Researcher: The target is a bacterial molybdenum cofactor carrier.

Target sequence: MASKKKTNCQPSCLGLRCIVSGGQTGVDQAALDVAIELGISHGGWCPKGRISEAGRIDSKYRLSEMPTPDYAARTQRNVLDSDGTLILYQHRLQGGTALTWRYAQLLDKPRLRVRIDQTIAYSEIVEWILKHKIGVLNVAGPRASSDPQLYQRARSTLLKLLRTSPGLFS

Starting binder sequence: NEEENLTPEEREERRRFYRKIRERFVKFLATPEDDDDPEVLKFKKEAIKKLDSSDEEAVELLLKLLTEFYQ

Structure prediction before any mutation:
């Protein structure tokens, strides 16, 4: 569950109150790191034991533990407890990222998928966030082991998205 | 136990939520999509056969099956 503490959100944060993820390496942690860097509140559900591909999730990430270590359970909860899910991926949806995509569809939650290994239509992301009045944004995507450039691409994408005034993408 | 003390209104809201989600699952399972290969079509056929319980139980089962399919 996302924290309700006061945030130092900058005007170019698209009205976001909180960024959440599951705390996994790769896209999940890129999203949390960007939120911390920009002063946006962050949160989300992680597996019991704060497990990730790289071991115990760093305590700087203020995540709530599920009662189970099951990755799928915390994924479902993050979809349900957010206003919408943004998926950042490369090549094609597969594995847990594809599962997240279907959870959002079937649980009737706003969703958008963006390939970050090609030119990104930032205006489409901005329009989607504003259209659905997303305050709590769930960010999902592959883990770092899928591609050594994944984390940095996800981080760069989110920084550009969240630092730039919406009108500058036109 | 594990059951929460829900008000009548909260119980009704929960029932509506699960009914809505079950309906979305049924539509998904009954509707071929443009990226459905034979394995996906088989999954859809088999999963829809398991929809003979309460809305909440059906949704929990279907989420479990979906999870196993994508692993």
């Amino acid at each position: 569950m996302a924290s309700k503490k006061k945030t130092n959100c900058q005007p170019s944060c698209l009205g976001l109150r909180c960024i959440v993820s599951g705390g996994q390496t790769g896209v999940d942690q890129a999203a949390l790191d960007v939120a911390i860097e920009l002063g946006i509140s962050h949160g989300g559900w992680c597996p019991k034991g704060r497990i990730s591909e790289a071991g115990r999730i760093d305590s700087k990430y203020r995540l709530s533990e599920m009662p189970t270590p099951d990755y799928a359970a915390r994924t479902q909860r993050n979809v349900l407890d957010s206003d919408g899910t943004l998926i950042l991926y490369q090549h094609r949806l597969q594995g847990g990222t594809a599962l997240t995509w279907r959870y959002a569809q079937l649980l009737d939650k706003p969703r958008l998928r963006v390939r970050i290994d090609q030119t990104i239509a930032y205006s489409e992301i901005v329009e989607w966030i504003l259209k659905h009045k997303i305050g709590v944004l769930n960010v999902a995507g592959p883990r770092a082991s899928s591609d050594p450039q994944l984390y940095q691409r996800a981080r760069s994408t989110l920084l550009k998205l969240l630092r730039t005034s919406p009108g500058l993408f036109s | 136990n594990e059951e929460e003390n829900l008000t009548p209104e909260e119980r009704e809201e929960r029932r509506r939520f699960y009914r809505k989600i079950r309906e979305r699952f049924v539509k998904f399972l009954a509707t071929p999509e443009d990226d459905d290969d034979p394995e996906v079509l088989k999954f859809k056929k088999e999963a829809i056969k398991k929809l003979d319980s309460s809305d909440e139980e059906a949704v929990e089962l279907l989420l479990k099956l979906l999870t196993e399919f994508y692993q």

Modeller: All structures and outcomes here are computed predictions, and none has been confirmed by experiment.

Researcher: The first trial changes binder Asp35 to Ile. The aspartate sits in a loop and only grazes target Arg102. What happens?

Modeller: Predicted affinity falls sharply, and the binder has no reliable placement. So faint a contact hardly explains the loss. The starting design remains the template, the design that receives further mutations.

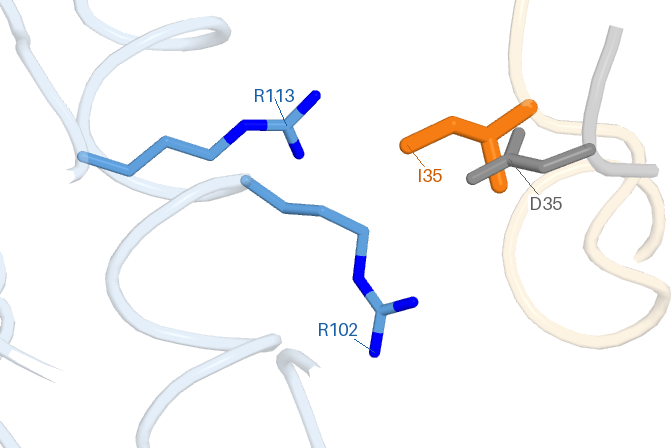
Binder Asp35 to Ile near target Arg102 and Arg113, with the old side chain gray, the new one orange and target residues blue. Only one of the repeated predictions is pictured each time, with dashes for its possible hydrogen bonds; the text follows the consensus of the predictions, so the two can differ.

Researcher: What about binder Phe25 to Val with Tyr70 to Trp? Phe25, in helix 1, rests on target Leu106, while Tyr70, in helix 3, lies against target Ala98, Leu99 and Arg102.

Modeller: Predicted binding is far weaker, with no trustworthy pose. Valine may leave a gap, or tryptophan may crowd its neighbours, but the pair cannot separate these effects.

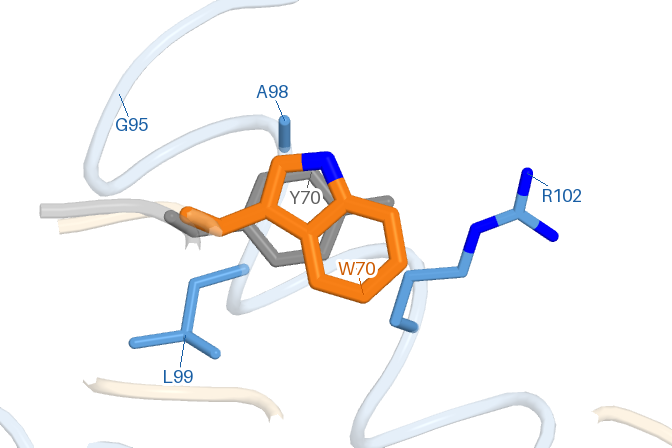
Binder Tyr70 to Trp, overlaid on the template's pose, with target Ala98, Leu99 and Arg102.

Researcher: Next come binder Arg24 to His and Leu66 to Ala. Arg24, in helix 1, forms a salt bridge with target Asp108 and hydrogen-bonds to the backbone of target Gln105. Leu66, in helix 3, contacts target Leu99, Arg102 and Tyr103.

Modeller: This is a much poorer predicted binder, and its position is uncertain. Alanine probably gives up hydrophobic packing, and histidine is usually uncharged, though neither can be blamed individually.

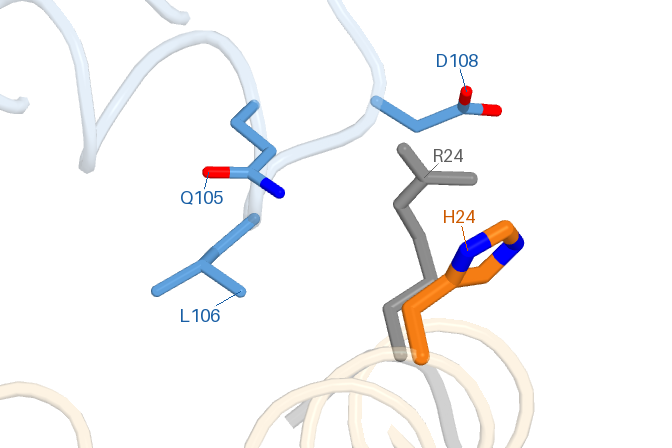
Binder Arg24 to His, overlaid on the template's pose, with target Gln105, Leu106 and Asp108.

Researcher: And binder Arg24 to His with Lys20 to Tyr? Like Arg24, Lys20 reaches from helix 1 to pair with target Asp108.

Modeller: Predicted affinity is far lower, and no dependable pose emerges. Removing both positive charges beside target Asp108 could be costly, or the new rings may fit badly.

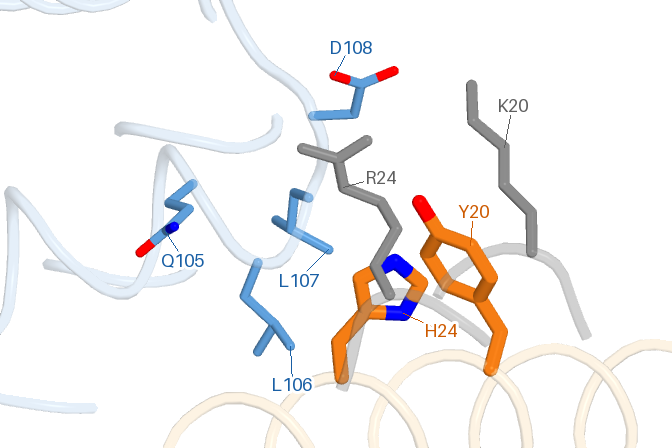
Binder Arg24 to His and Lys20 to Tyr, with target Gln105 through Asp108.

Researcher: Suppose binder Leu63 to Ser comes with Tyr70 to Phe. Leu63, in helix 3, leans on target Tyr103, and Tyr70 covers target Ala98, Leu99 and Arg102.

Modeller: Predicted affinity is about unchanged, so the template stays. Ser63 hydrogen-bonds to target Gln76, Phe70 still touches target Arg102, and the binder shifts. Its Leu6 and Arg14 meet target Pro67, and its Glu13 pairs with target Arg77. Meanwhile, its Lys20 leaves target Asp108 and its Arg24 loses the backbone bond. Gains and losses may cancel.

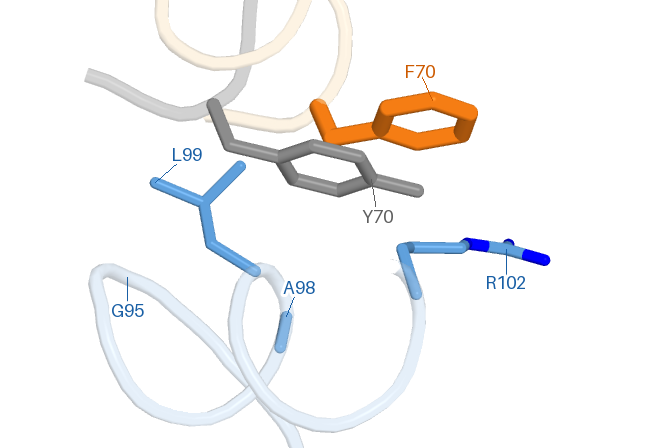
Binder Tyr70 to Phe beside target Ala98, Leu99 and Arg102.

Researcher: What does binder Arg24 to Asn do alone? It replaces the arginine that engages target Asp108 and the Gln105 backbone.

Modeller: Predicted affinity rises greatly, and this becomes the template. Asn24 nestles against target Leu106 and hydrogen-bonds to its backbone. A short amide may suit this spot better than a long, flexible arginine, even at the price of a salt bridge.

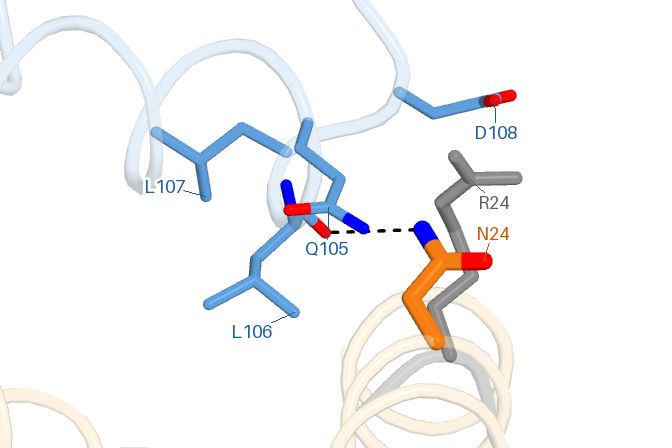
Binder Arg24 to Asn beside target Gln105 through Asp108.

Researcher: On that template, the next trial combines binder Phe25 to Trp and Leu66 to Val. Phe25 touches target Leu106, and Leu66 started out against target Leu99, Arg102 and Tyr103.

Modeller: Predicted binding is much weaker, without a credible pose. Both replacements are hydrophobic, so shape is the likelier problem. Tryptophan is bulkier, while valine is shorter and less suited to a helix. Either could be responsible.

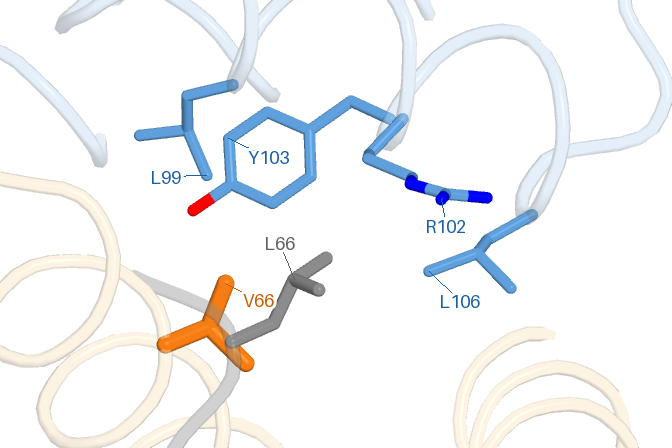
Binder Leu66 to Val among target Leu99, Arg102, Tyr103 and Leu106.

Researcher: How does binder Asp35 to Ile fare on this template, where the aspartate has no consistent target contact?

Modeller: Predicted affinity decreases steeply. Ile35 finds no steady partner either, so contacts do not explain it. Perhaps aspartate supports the loop's shape in a way that a branched, nonpolar residue cannot.

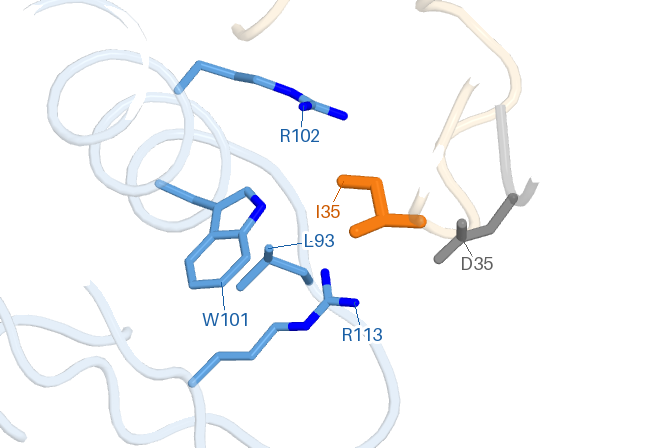
Binder Asp35 to Ile near target Trp101, Arg102 and Arg113, with the old binder overlaid on the new pose.

Researcher: Binder Ile21, in helix 1, sits against target Leu107. What follows from Ile21 to Leu?

Modeller: Predicted affinity is lower. Leu21 keeps that contact, but binder Lys20 stops packing against target Asp108. In this template, the different branching may disturb the neighbour's fit.

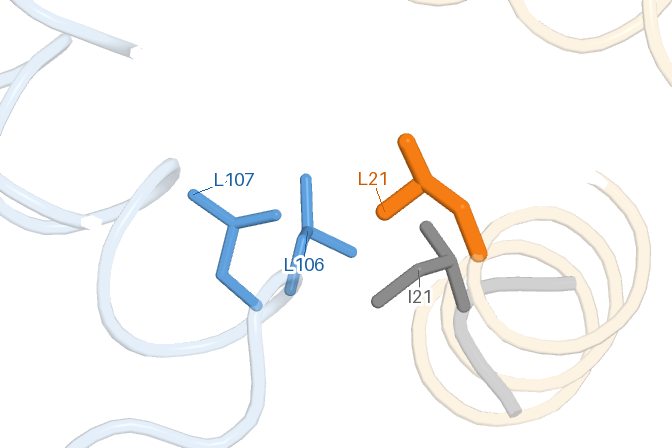
Binder Ile21 to Leu beside target Leu106 and Leu107.

Researcher: And binder Val40 to Phe? The valine is in helix 2, with no lasting hold on the target.

Modeller: It is a poorer predicted binder. Phe40 reaches target Arg102, and binder Asn24, Phe28 and Glu33 gain contacts with target Gln105. However, packing is lost between Asn24 and target Leu106, and between binder Lys20 and target Asp108. The added contacts may be worth less than those displaced.

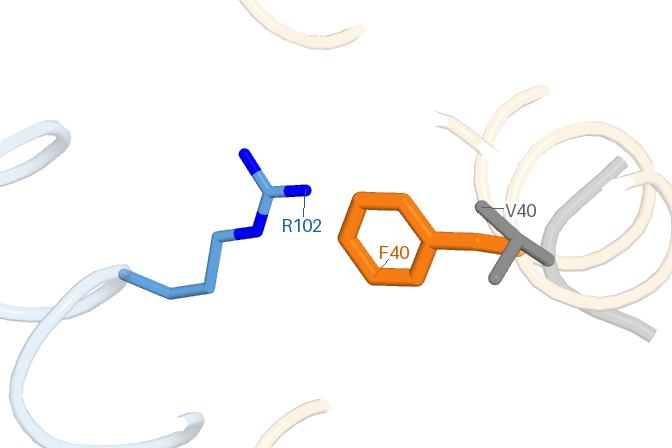
Binder Val40 to Phe beside target Arg102.

Researcher: What about binder Leu63 to Val, shortening the side chain that meets target Tyr103?

Modeller: Predicted binding is weaker. Val63 only brushes target Gln76 and Tyr103, and binder Thr67 loses touch with target Leu99. Valine seems to surrender packing without offering the hydrogen bond that serine makes in the earlier pair.

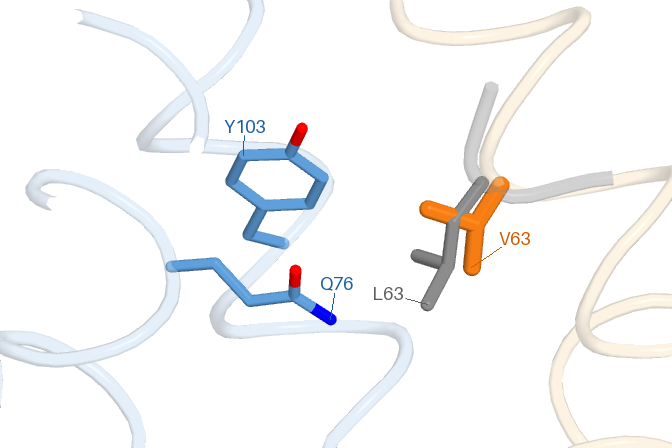
Binder Leu63 to Val near target Gln76 and Tyr103.

Researcher: The binder ends in Gln71, just past helix 3 and in faint contact with target Ala72. How does Gln71 to Tyr do?

Modeller: Predicted affinity falls. Tyr71 settles against target Gly96 and Leu99, so the contacts give no clear reason for the decline.

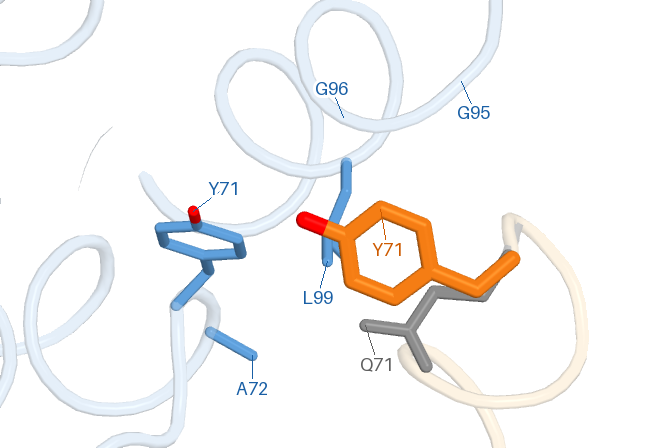
Binder Gln71 to Tyr near target Ala72, Gly96 and Leu99.

Researcher: Next is binder Tyr70 to Gln. The tyrosine lies across target Ala98, Leu99 and Arg102, and in this template also hydrogen-bonds to that arginine.

Modeller: Predicted affinity is much lower, and the pose becomes unreliable. Glutamine can form hydrogen bonds but lacks a broad, flat face, which suggests that the ring matters. That fits phenylalanine being tolerated in an earlier pair.

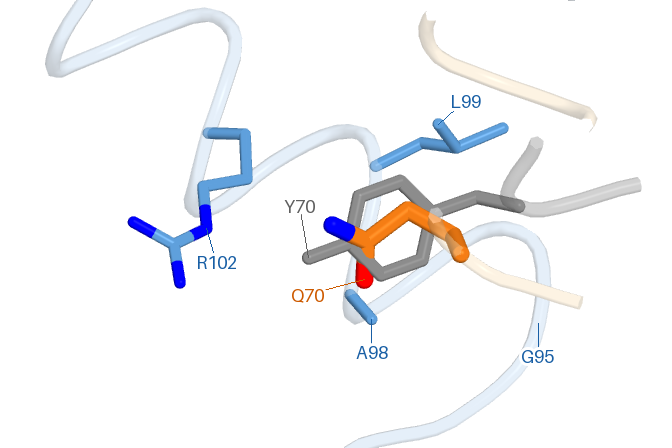
Binder Tyr70 to Gln with target Ala98, Leu99 and Arg102.

Researcher: Binder Thr67, in helix 3, touches target Leu99 and hydrogen-bonds to target Tyr103. What does Thr67 to Glu do?

Modeller: Predicted affinity decreases. Glu67 reaches target Ala72 but loses the threonine's contacts and brings its negative charge near target Asp70. That repulsion probably goes uncompensated here.

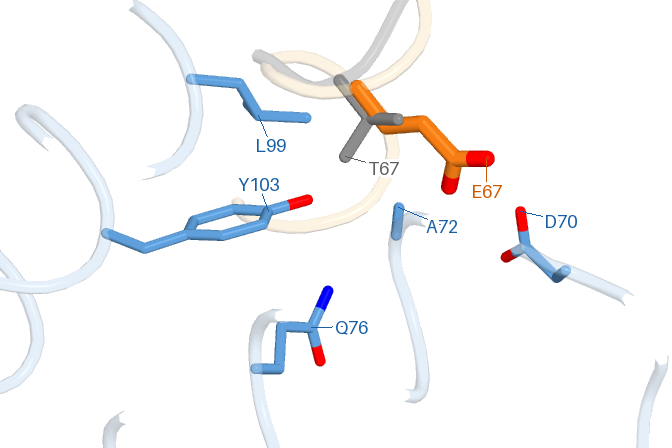
Binder Thr67 to Glu among target Asp70, Ala72, Leu99 and Tyr103.

Researcher: Consider binder Ile21 to Asp with Phe28 to Leu, both in helix 1. Ile21 contacts target Leu107, and Phe28 rests on target Arg102 and Leu106.

Modeller: The result is a far poorer predicted binder with no convincing placement. A charge facing leucine is plausibly costly, as is losing the ring, but their shares are unknown. The template still carries only Arg24 to Asn.

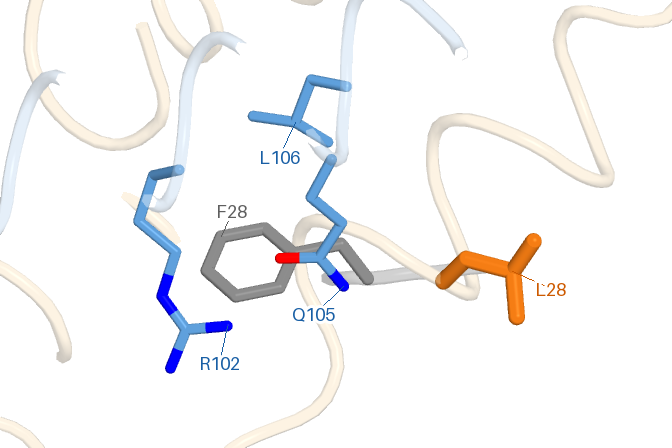
Binder Phe28 to Leu, overlaid on the template's pose, with target Arg102, Gln105 and Leu106.

Researcher: What if binder Ile21 to Leu and Thr67 to Glu come together? Ile21 meets target Leu107, and Thr67 meets target Leu99 and Tyr103.

Modeller: Predicted binding is stronger, although each mutation alone weakens it, and both enter the template. Leu21 now lies against target Leu106. Glu67 remains near target Asp70 and Ala72, but this time keeps the Leu99 packing and the Tyr103 hydrogen bond.

Elsewhere, binder Phe17 moves from target Leu80 to Leu107, and binder Asn24 and Glu33 gain hydrogen bonds to target Asp108 and Gln105, respectively. Binder Lys20 loses its packing against Asp108. Together the mutations appear to seat the binder in a way that neither achieves alone.

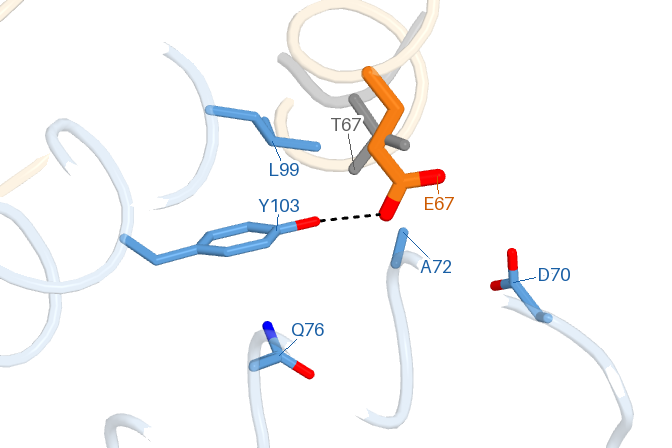
Binder Thr67 to Glu with target Asp70, Ala72, Leu99 and Tyr103.

Researcher: And binder Asp35 to Ile with Val40 to Phe? Asp35 now forms a salt bridge with target Arg113, while Val40 has no regular target partner.

Modeller: Predicted affinity falls a long way. Neither new residue holds a steady contact, the salt bridge disappears, and binder Phe17 regains target Leu80. The lost bridge may contribute, but Ile35 also does badly in templates lacking it, and Phe40 may share the blame.

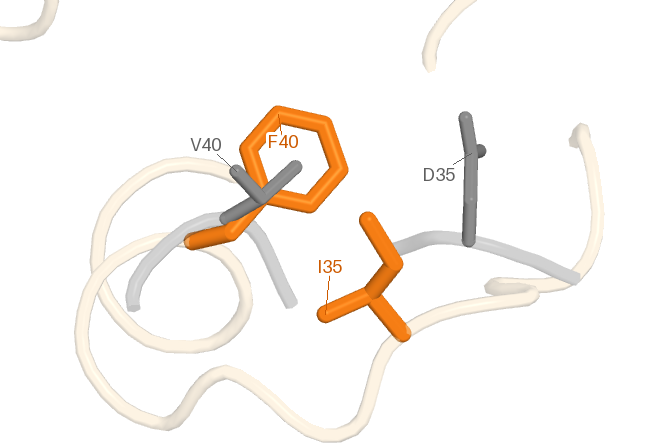
Binder Asp35 to Ile and Val40 to Phe, with the old binder overlaid on the new pose.

Researcher: Which design is best overall?

Modeller: The one carrying Ile21 to Leu, Arg24 to Asn and Thr67 to Glu. Its predicted affinity is far higher than the starting design's, and its interface is confidently modelled.

Final binder sequence: NEEENLTPEEREERRRFYRKLRENFVKFLATPEDDDDPEVLKFKKEAIKKLDSSDEEAVELLLKLLEEFYQ

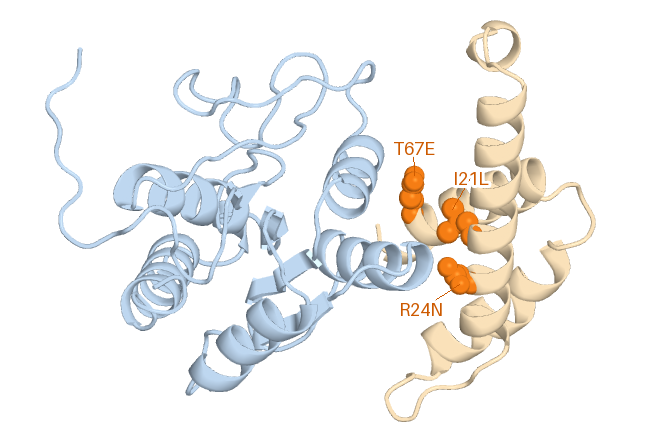
The final complex, with the target pale blue, the binder pale orange and the mutated side chains as orange spheres.

Researcher: So what does this target want from a binder?

Modeller: The predictions favor hydrophobic side chains along the target helix that runs through Ala98 to Leu107. From binder helix 1, Phe17 covers target Leu107, while Leu21, Phe25 and Phe28 gather around target Leu106. From helix 3, Leu63 meets target Tyr103, Leu66 meets target Leu99, and the Tyr70 ring spans target Ala98, Leu99 and Arg102.

Among polar residues, the clearest preference is a short amide at binder position 24, bonding to the target's Leu106 backbone. Binder Lys20, Glu33 and Asp35 supply opposite charges for target Asp108, Arg102 and Arg113, respectively. Binder Leu21 and Glu67 are favored only together.

In the binder, the predictions argue against isoleucine at 35, valine at 63, glutamine at 70, and the aromatic additions at 40 and 71. Resizing positions 25, 28 or 66 also looks risky, though that evidence comes only from paired mutations.